Substitutions in a nanobody designed against an HTH-like domain-containing protein

The target is an HTH-like domain-containing protein from Eubacteriales.

Target sequence: MDGKTLAGILREKYQGASRNEAACQVHLFGIQYAEVLRECSWPLREIVKESGIGMGYLSEVNKGIKLARYVQLKEEIAPGDAPTQNGKL

Starting nanobody, numbered sequentially along the chain: QVKLQQSGGGLVQPGGSLRLSCAASESIRSVIRAGWYRQAPGNQRELVATITIEGDTNYADSVKGRFTISRDNAKNTVYLQMNNLEPGDTAVYYCNLEYLGVRGREYDYWGQGTQVTVSS

In silico complex, binder last:
């Protein structure tokens, strides 16, 4: 997964956050994408930098990544798990 | 479960315009790529336009300069503005949203389809 794409998701979660929930959405990003972030060729700091949400959030993303070992997201937070192989498009 | 509701199709004369909408029941802020596809009777479904979460667009050669894809993440909606329509644009149009899921897997959701008919 491209680091630029992950940065885009981080920015959107931050910008879409309800009042006083920006850090919560950043934690959820880290929880949801912990494995993808670990395997990404971009250093995490570059993803946060590219997202534009402010480098103070690097520690908050790291907290979410660490939490991923201990928590499981509710189904309605992550889009459904239906297989979507629509053939050869 | 994400549901996609399409609207905006119909019958139009050559040279006319239509705007297709695809409204999602859930946030599209994790949609890494959104697209419009079309299928005429007897043909395979073909790509019309895509837009990435970064805003990069791609168009089929047959629609370049006439069609514009856009997304409004605050409204959970993707659009296709179709100008200077031609009879060859007659098809059922489908929206597609690619989400990046929890395990890093991509999941596709498809709209129900909307008919566009360009008739002289």
């Amino acid at each position: 997964m491209d680091g630029k794409t992950l940065a885009g998701i981080l920015r959107e979660k931050y910008q879409g956050a309800s009042r006083n929930e920006a850090a919560c959405q950043v934690h959820l990003f880290g929880i949801q994408y912990a494995e993808v972030l670990r395997e990404c060729s971009w250093p995490l700091r570059e993803i946060v930098k590219e997202s534009g949400i402010g480098m103070g959030y690097l520690s908050e993303v790291n907290k979410g990544i660490k939490l991923a070992r201990y928590v499981q997201l509710k189904e309605e937070i992550a889009p459904g798990d239906a297989p979507t192989q629509n053939g050869k498009l | 479960q994400v549901k996609l509701q399409q609207s905006g199709g119909g019958l139009v004369q050559p040279g006319g315009s239509l705007r297709l909408s695809c409204a999602a029941s859930e946030s599209i802020r994790s949609v890494i790529r959104a697209g419009w596809y079309r299928q005429a009777p007897g043909n395979q479904r073909e790509l019309v336009a895509t837009i990435t979460i970064e805003g990069d667009t791609n168009y089929a050669d047959s629609v370049k300069g006439r069609f514009t894809i856009s997304r409004d993440n605050a409204k959970n909606t993707v659009y296709l503005q179709m100008n200077n329509l031609e009879p060859g644009d007659t098809a059922v149009y489908y929206c597609n949203l690619e989400y990046l899921g929890v395990r890093g897997r991509e999941y596709d959701y498809w709209g129900q389809g909307t008919q566009v008919t360009v008739s002289s």

All structures and binding effects here are computed rather than measured, with a model's score for the interface deciding each outcome.

The first mutant carries p.Val102Thr in CDR3, and the modelled interface improves. The binder's Val102 only grazes target Gln32 and Ala78, whereas threonine settles against Gln32. It is about the same size as valine but swaps a methyl group for a hydroxyl, which may suit this polar neighbour better. Over in CDR1, binder Arg29 also gains a hydrogen bond to the backbone of target Glu12. The substitution is carried forward.

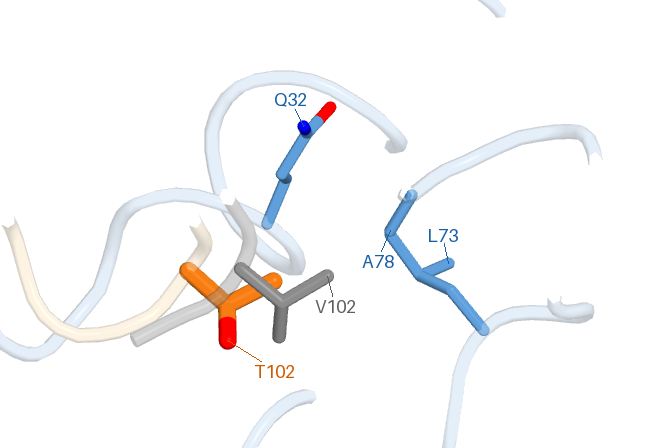
The p.Val102Thr site near target Gln32 and Ala78, with the old side chain in gray, the new one in orange and target residues in blue. Dashes in these pictures mark polar contacts in a single prediction; only those that persist from model to model count as bonds in the text.

With p.Arg29Leu + p.Ile32Leu, both in CDR1, computed binding goes down sharply. In the best design so far, Arg29 forms a salt bridge with target Glu12 and lies against Gly16, while binder Ile32 rests on target Thr5 and Ile9. The mutant cannot be placed reliably on the target. Leucine has no charge to offer Glu12, but the altered shape at position 32 could matter too.

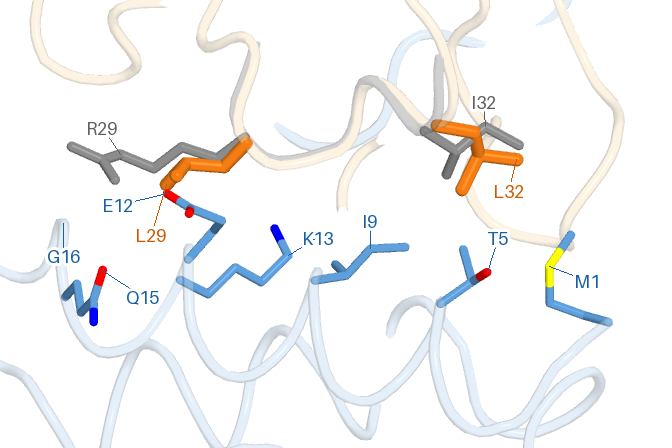
The p.Arg29Leu + p.Ile32Leu mutant laid onto the earlier pose, beside target Thr5, Ile9, Glu12 and Gly16.

The mutant p.Glu54Gln + p.Gly104Tyr is far inferior by the score. The binder's Glu54, in CDR2, touches target Lys4 and hydrogen-bonds to Thr5, though it sits near the like charge of Asp2. Gly104, in CDR3, just brushes target Val36. Glutamine should ease the repulsion, yet no dependable binding mode emerges. A large ring in place of glycine is a possible cause, although the pair does not separate the two effects.

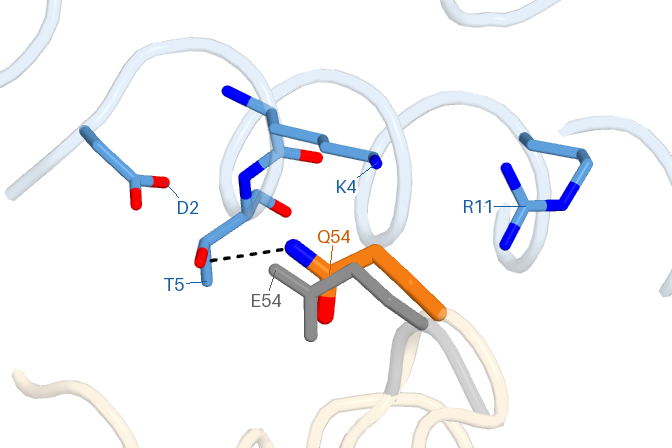
The p.Glu54Gln substitution with target Asp2, Lys4, Thr5 and Arg11.

Introducing p.Ile53Arg in CDR2 makes the modelled interface deteriorate badly. Ile53 lies on the target's N-terminal helix, against Thr5, Gly8, Ile9 and Glu12. Since Gly8 has no side chain, it leaves a shallow hollow that a compact hydrophobic group can cover. Arginine is probably too long and too polar for that spot, and the nanobody's position becomes uncertain.

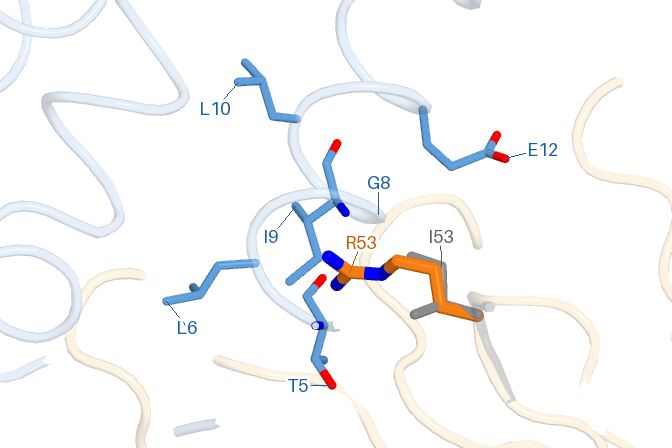
The p.Ile53Arg mutant superimposed on the earlier pose, with target Thr5, Gly8, Ile9 and Glu12.

The p.Tyr109Gln mutant is expected to be a much weaker binder. Tyr109, at the end of CDR3, leans on Ala82 in the target's C-terminal loop. With glutamine there, the prediction no longer settles on a bound arrangement. One modest contact hardly explains so large a loss, so the ring may also help to hold CDR3 in shape.

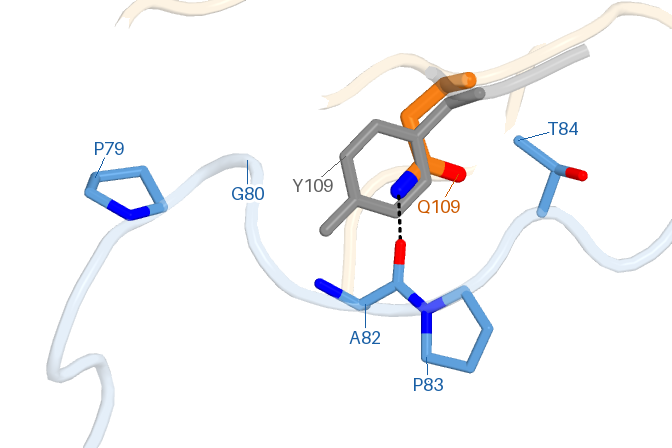
The p.Tyr109Gln substitution beside target Pro79, Gly80 and Ala82.

Next comes p.Ile53Leu, and computed binding falls steeply. Leucine matches isoleucine in size and is similarly hydrophobic, yet the fit against target Thr5, Gly8, Ile9 and Glu12 gives way to an unreliable placement. Isoleucine branches at the beta carbon, next to the backbone, and leucine one carbon further out. This patch of helix appears to select for shape as well as greasiness.

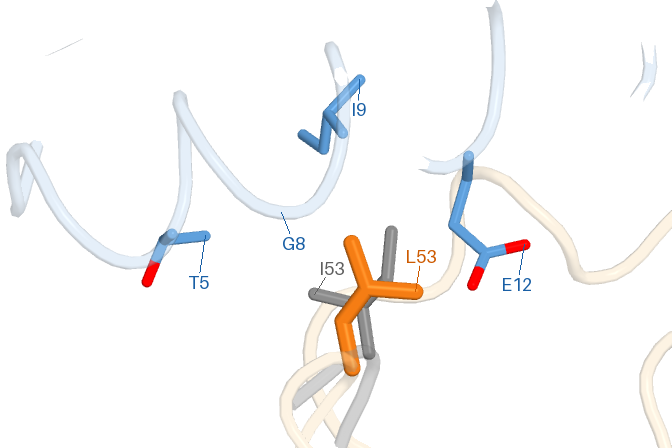
The p.Ile53Leu substitution facing target Thr5, Gly8, Ile9 and Glu12.

Combining p.Ile32Met + p.Gly104Met gives a design that is markedly inferior by the score. The first substitution puts a flexible chain where branched Ile32 meets target Thr5 and Ile9. The second adds bulk where Gly104 skims target Val36. Either could disturb the fit, and the predicted complex is too uncertain to show which does.

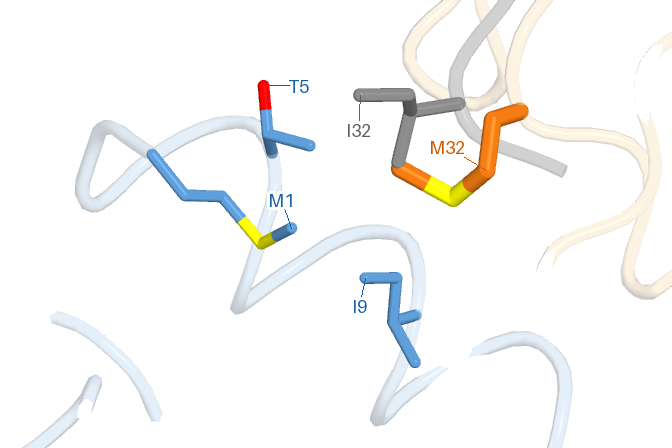
The p.Ile32Met substitution near target Met1, Thr5 and Ile9.

For p.Ile32Leu + p.Leu100Ile, the modelled interface deteriorates greatly. The binder's Leu100, in CDR3, nestles among target Met1, Ile9 and Tyr33 and makes a backbone hydrogen bond with Tyr33. Binder Ile32 also reaches target Ile9, so the two share a hydrophobic patch. Exchanging them leaves the composition unchanged but yields no trustworthy complex, which suggests that branching matters at one or both positions.

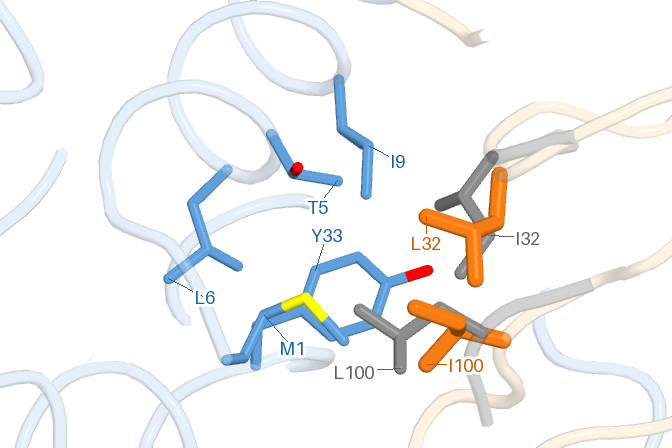
The p.Ile32Leu + p.Leu100Ile mutant overlaid on the earlier pose, with target Met1, Thr5, Ile9 and Tyr33.

With p.Ser30Thr + p.Tyr107Arg, computed binding goes up. In CDR1, Ser30 hydrogen-bonds to target Tyr33, while threonine, with its extra methyl group, instead fits against target Ile9 and Lys13. In CDR3, Tyr107 lies along target Gly80 and Asp81 and hydrogen-bonds to the latter. Arginine keeps the Gly80 contact and bonds to the backbone of target Ala82, with no salt bridge to Asp81 despite their opposite charges. Binder Arg29 loses its packing against target Glu12 but retains the salt bridge. The gain cannot be assigned to either substitution alone, and both join Thr102 in the best design so far.

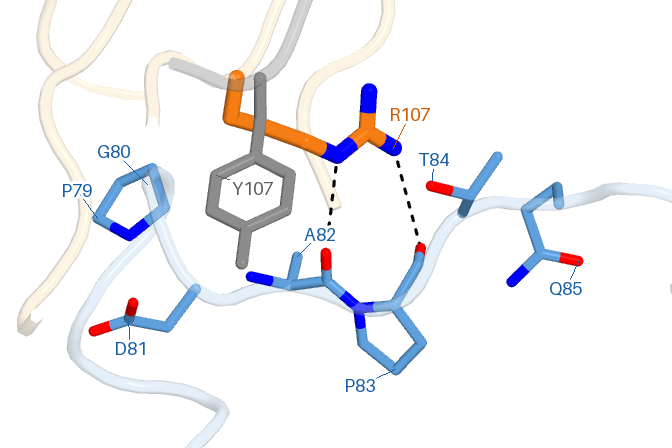
The p.Tyr107Arg substitution alongside target Gly80, Asp81 and Ala82.

On that background, p.Thr30Asn is expected to bind far more weakly. Asparagine gives up threonine's contacts with target Ile9 and Lys13 and makes a hydrogen bond to Tyr33, as serine does in the earlier design. Since Arg107 is unchanged, this mutant isolates position 30. A small branched group resting on the helix seems to be worth more here than a polar link to the tyrosine.

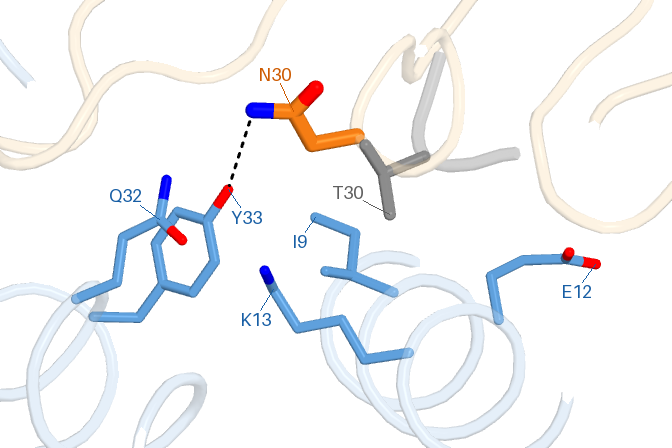
The p.Thr30Asn substitution among target Ile9, Lys13 and Tyr33.

The pair p.Arg29Leu + p.Tyr109Ile scores far below the best design so far. It removes the charge that binder Arg29 presents to target Glu12, along with the tyrosine that now hydrogen-bonds to the backbone of target Pro79. Neither hydrocarbon side chain can replace such polar links, and no convincing bound position is found. How the loss divides between the two is unknown.

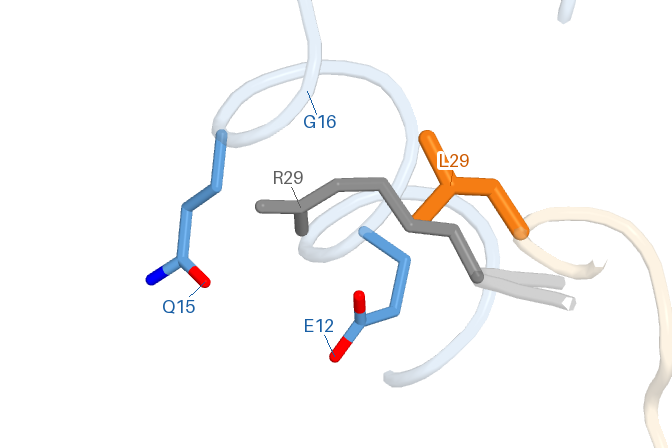
The p.Arg29Leu substitution next to target Glu12, Gln15 and Gly16.

Under p.Leu100Asp, the modelled interface deteriorates severely. Leucine's seat among target Met1, Ile9 and Tyr33 is largely nonpolar, and with aspartate the nanobody has no well-defined place on the target. The likely reason is that a short, charged side chain covers less of this surface and would have to shed water without a positive partner among those residues.

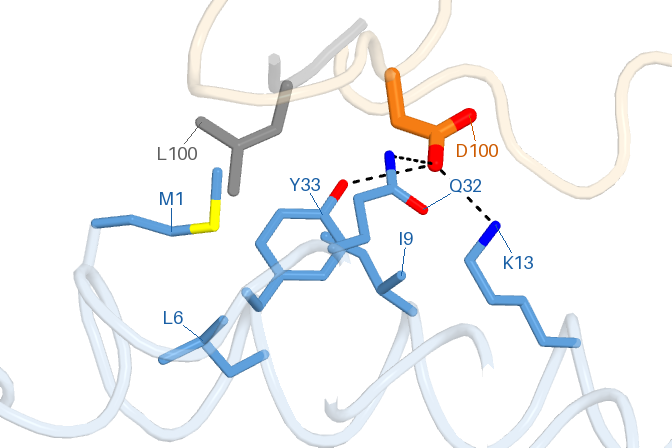
The p.Leu100Asp substitution surrounded by target Met1, Ile9 and Tyr33.

Computed binding drops a long way with p.Ile32Lys. Isoleucine's contacts with target Thr5 and Ile9 have no reliable counterpart in the mutant. Lysine is long, flexible and charged, all of which plausibly work against a snug hydrophobic fit. Unlike the leucine and methionine substitutions at this position, this one comes alone, so it shows that position 32 is sensitive in itself.

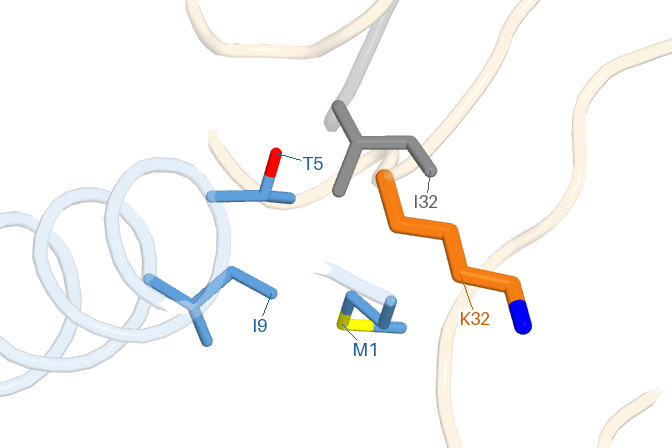
The p.Ile32Lys substitution with target Met1, Thr5 and Ile9.

The mutant p.Glu54Pro + p.Arg107Thr is much inferior by the score. In the best design so far, Glu54 touches target Lys4, hydrogen-bonds to the backbone of Gly8 and forms a salt bridge with Arg11. Proline keeps only the Lys4 contact and may also constrain CDR2. Binder Thr107 stays against target Gly80 and bonds to its backbone instead of that of Ala82. Elsewhere, binder Val2, Arg29 and Thr102 gain packing, while Thr30 loses touch with target Lys13. The missing polar links at position 54 may outweigh those gains, but neither substitution is tested alone.

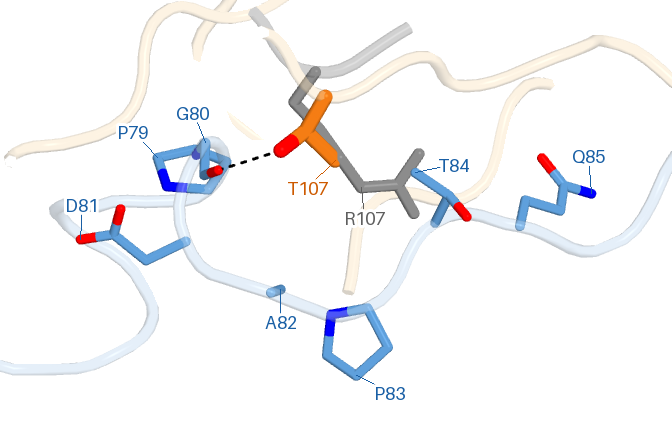
The p.Arg107Thr substitution beside target Gly80, Asp81 and Ala82.

A nanobody with p.Gly104Leu is predicted to be a far weaker binder. Gly104 makes only glancing contact with target Met1 and Val36, so leucine might seem a way to reach more hydrophobic surface, but the complex becomes ill-defined. Tyrosine and methionine here also belong to mutants that fare badly. There may be no room for a large side chain, or CDR3 may need the backbone freedom that glycine allows.

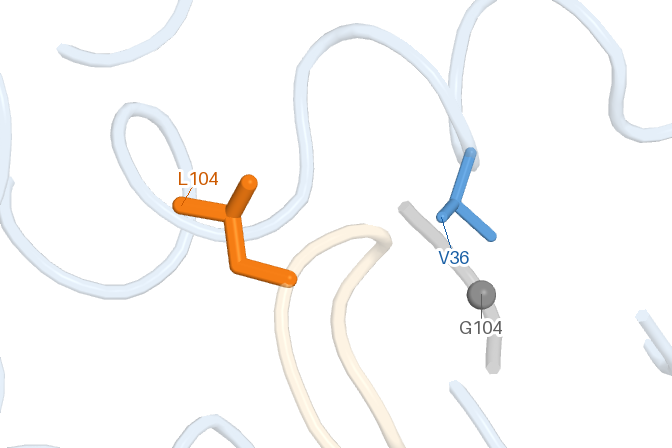
The p.Gly104Leu mutant laid onto the earlier pose, near target Val36.

With p.Tyr99Asn, in CDR3, the modelled interface worsens greatly. Tyr99 lies against target Pro79, and aromatic rings generally pair well with proline. Asparagine offers no comparable surface, which may be why the mutant finds no secure position on the target.

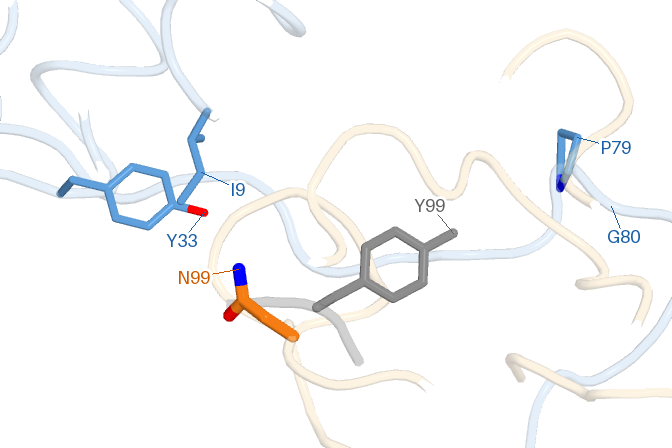
The p.Tyr99Asn substitution with target Tyr33, Pro79 and Gly80.

Pairing p.Arg29Leu + p.Tyr99Arg sends computed binding sharply down. The binder loses both the charge that meets target Glu12 and the ring that meets target Pro79, and its placement is too doubtful to reveal new contacts. Every mutant containing p.Arg29Leu does poorly, but each has a second substitution, so the value of that salt bridge remains an inference.

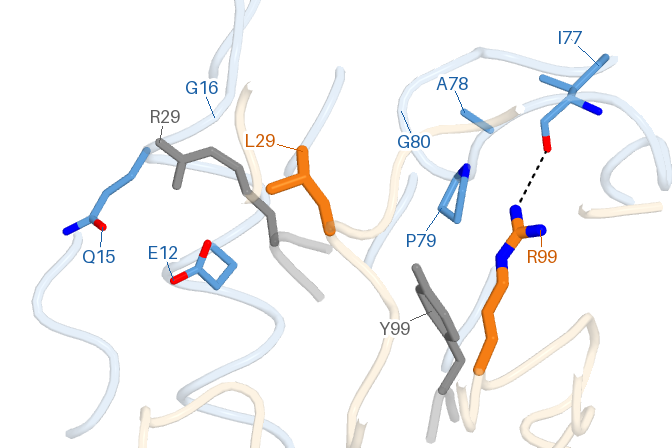
The p.Arg29Leu + p.Tyr99Arg substitutions with target Glu12, Gly16 and Pro79.

By the score, p.Ile53Phe is far inferior to the best design so far. Phenylalanine still touches target Gly8 and Glu12 but misses Ile9. Other contacts suffer too: binder Ile32 comes away from target Thr5, and binder Glu54 from target Lys4. The ring may prop the nanobody off the helix. Together with the arginine and leucine mutants, this points to a site closely matched to isoleucine's shape.

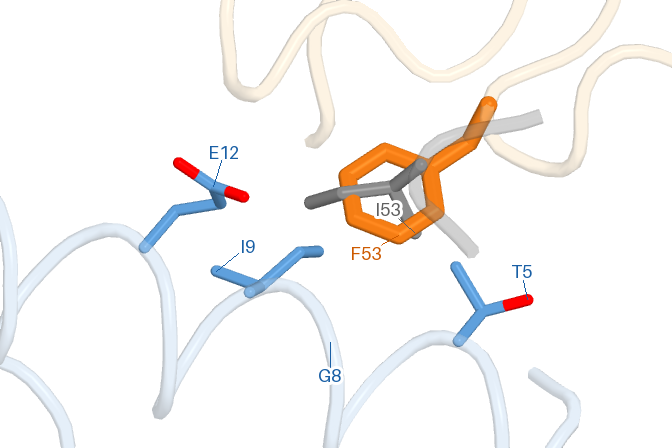
The p.Ile53Phe substitution opposite target Thr5, Gly8, Ile9 and Glu12.

The p.Glu54Asn mutant is expected to be a stronger binder. Glutamate's salt bridge with target Arg11 becomes a neutral hydrogen bond, and its bond to the backbone of target Gly8 is replaced by one to the backbone of Lys4, which asparagine also rests against. Binder Ile53 gains a backbone hydrogen bond with target Arg11, and binder Arg29 regains its packing on target Glu12, although binder Thr30 lets go of target Ile9. The shorter side chain may let CDR2 sit more closely on the helix while, unlike proline, keeping polar links. Glutamine at this position comes only with p.Gly104Tyr, so it offers no clean comparison. The substitution is kept.

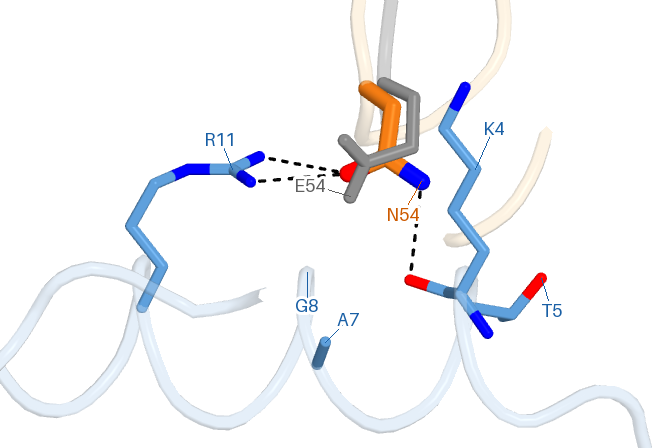
The p.Glu54Asn substitution beside target Lys4, Gly8 and Arg11.

The best design overall is p.Ser30Thr + p.Glu54Asn + p.Val102Thr + p.Tyr107Arg. It is far superior to the starting nanobody by the score, and its interface is predicted with confidence.

Final sequence: QVKLQQSGGGLVQPGGSLRLSCAASESIRTVIRAGWYRQAPGNQRELVATITINGDTNYADSVKGRFTISRDNAKNTVYLQMNNLEPGDTAVYYCNLEYLGTRGRERDYWGQGTQVTVSS

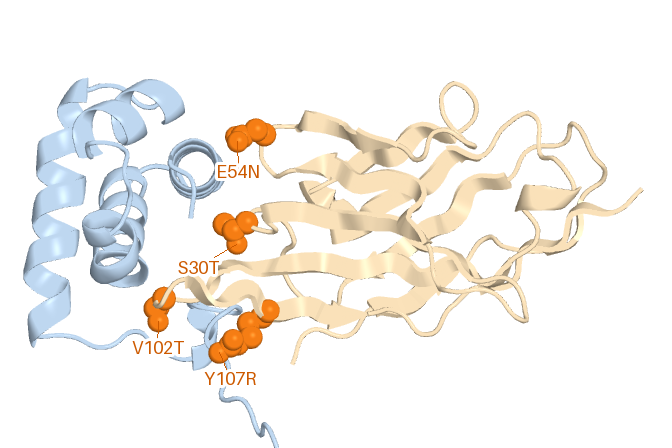
The whole final complex, with the target in pale blue, the binder in pale orange and the side chains that differ from the start as orange spheres.

Against this target, the predictions favor a closely fitted hydrophobic centre around target Ile9. Binder Ile32 covers target Thr5 and Ile9, binder Ile53 lies over target Gly8, Ile9 and Glu12, and binder Leu100 sits among target Met1, Ile9 and Tyr33. Charged replacements are disfavored at all three. At position 53 so are an aromatic ring and even leucine, so a substitution that looks conservative can still be costly.

Around that centre, they favor polar partners for the target's helix: asparagine at binder position 54 to hydrogen-bond with target Lys4 and Arg11, and probably arginine at 29 for target Glu12. Binder Asp56 adds a salt bridge to target Lys4 in the final model, though no mutant tests it. At position 30, threonine is preferred to asparagine, even though it is not among the main contacts of the final design.

Along the target's C-terminal loop, the predictions favor tyrosines at binder positions 99 and 109, one resting on target Pro79 and the other bonding to its backbone. A small polar threonine suits position 102, where it touches target Gln32 and, in the final model, hydrogen-bonds to Asp81. Binder Arg107 lies along target Gly80 and Thr84, with its own contribution unresolved. In this part of CDR3, the changes to avoid are trading either tyrosine for an amide side chain and adding bulk at Gly104, however slight that residue's contacts look.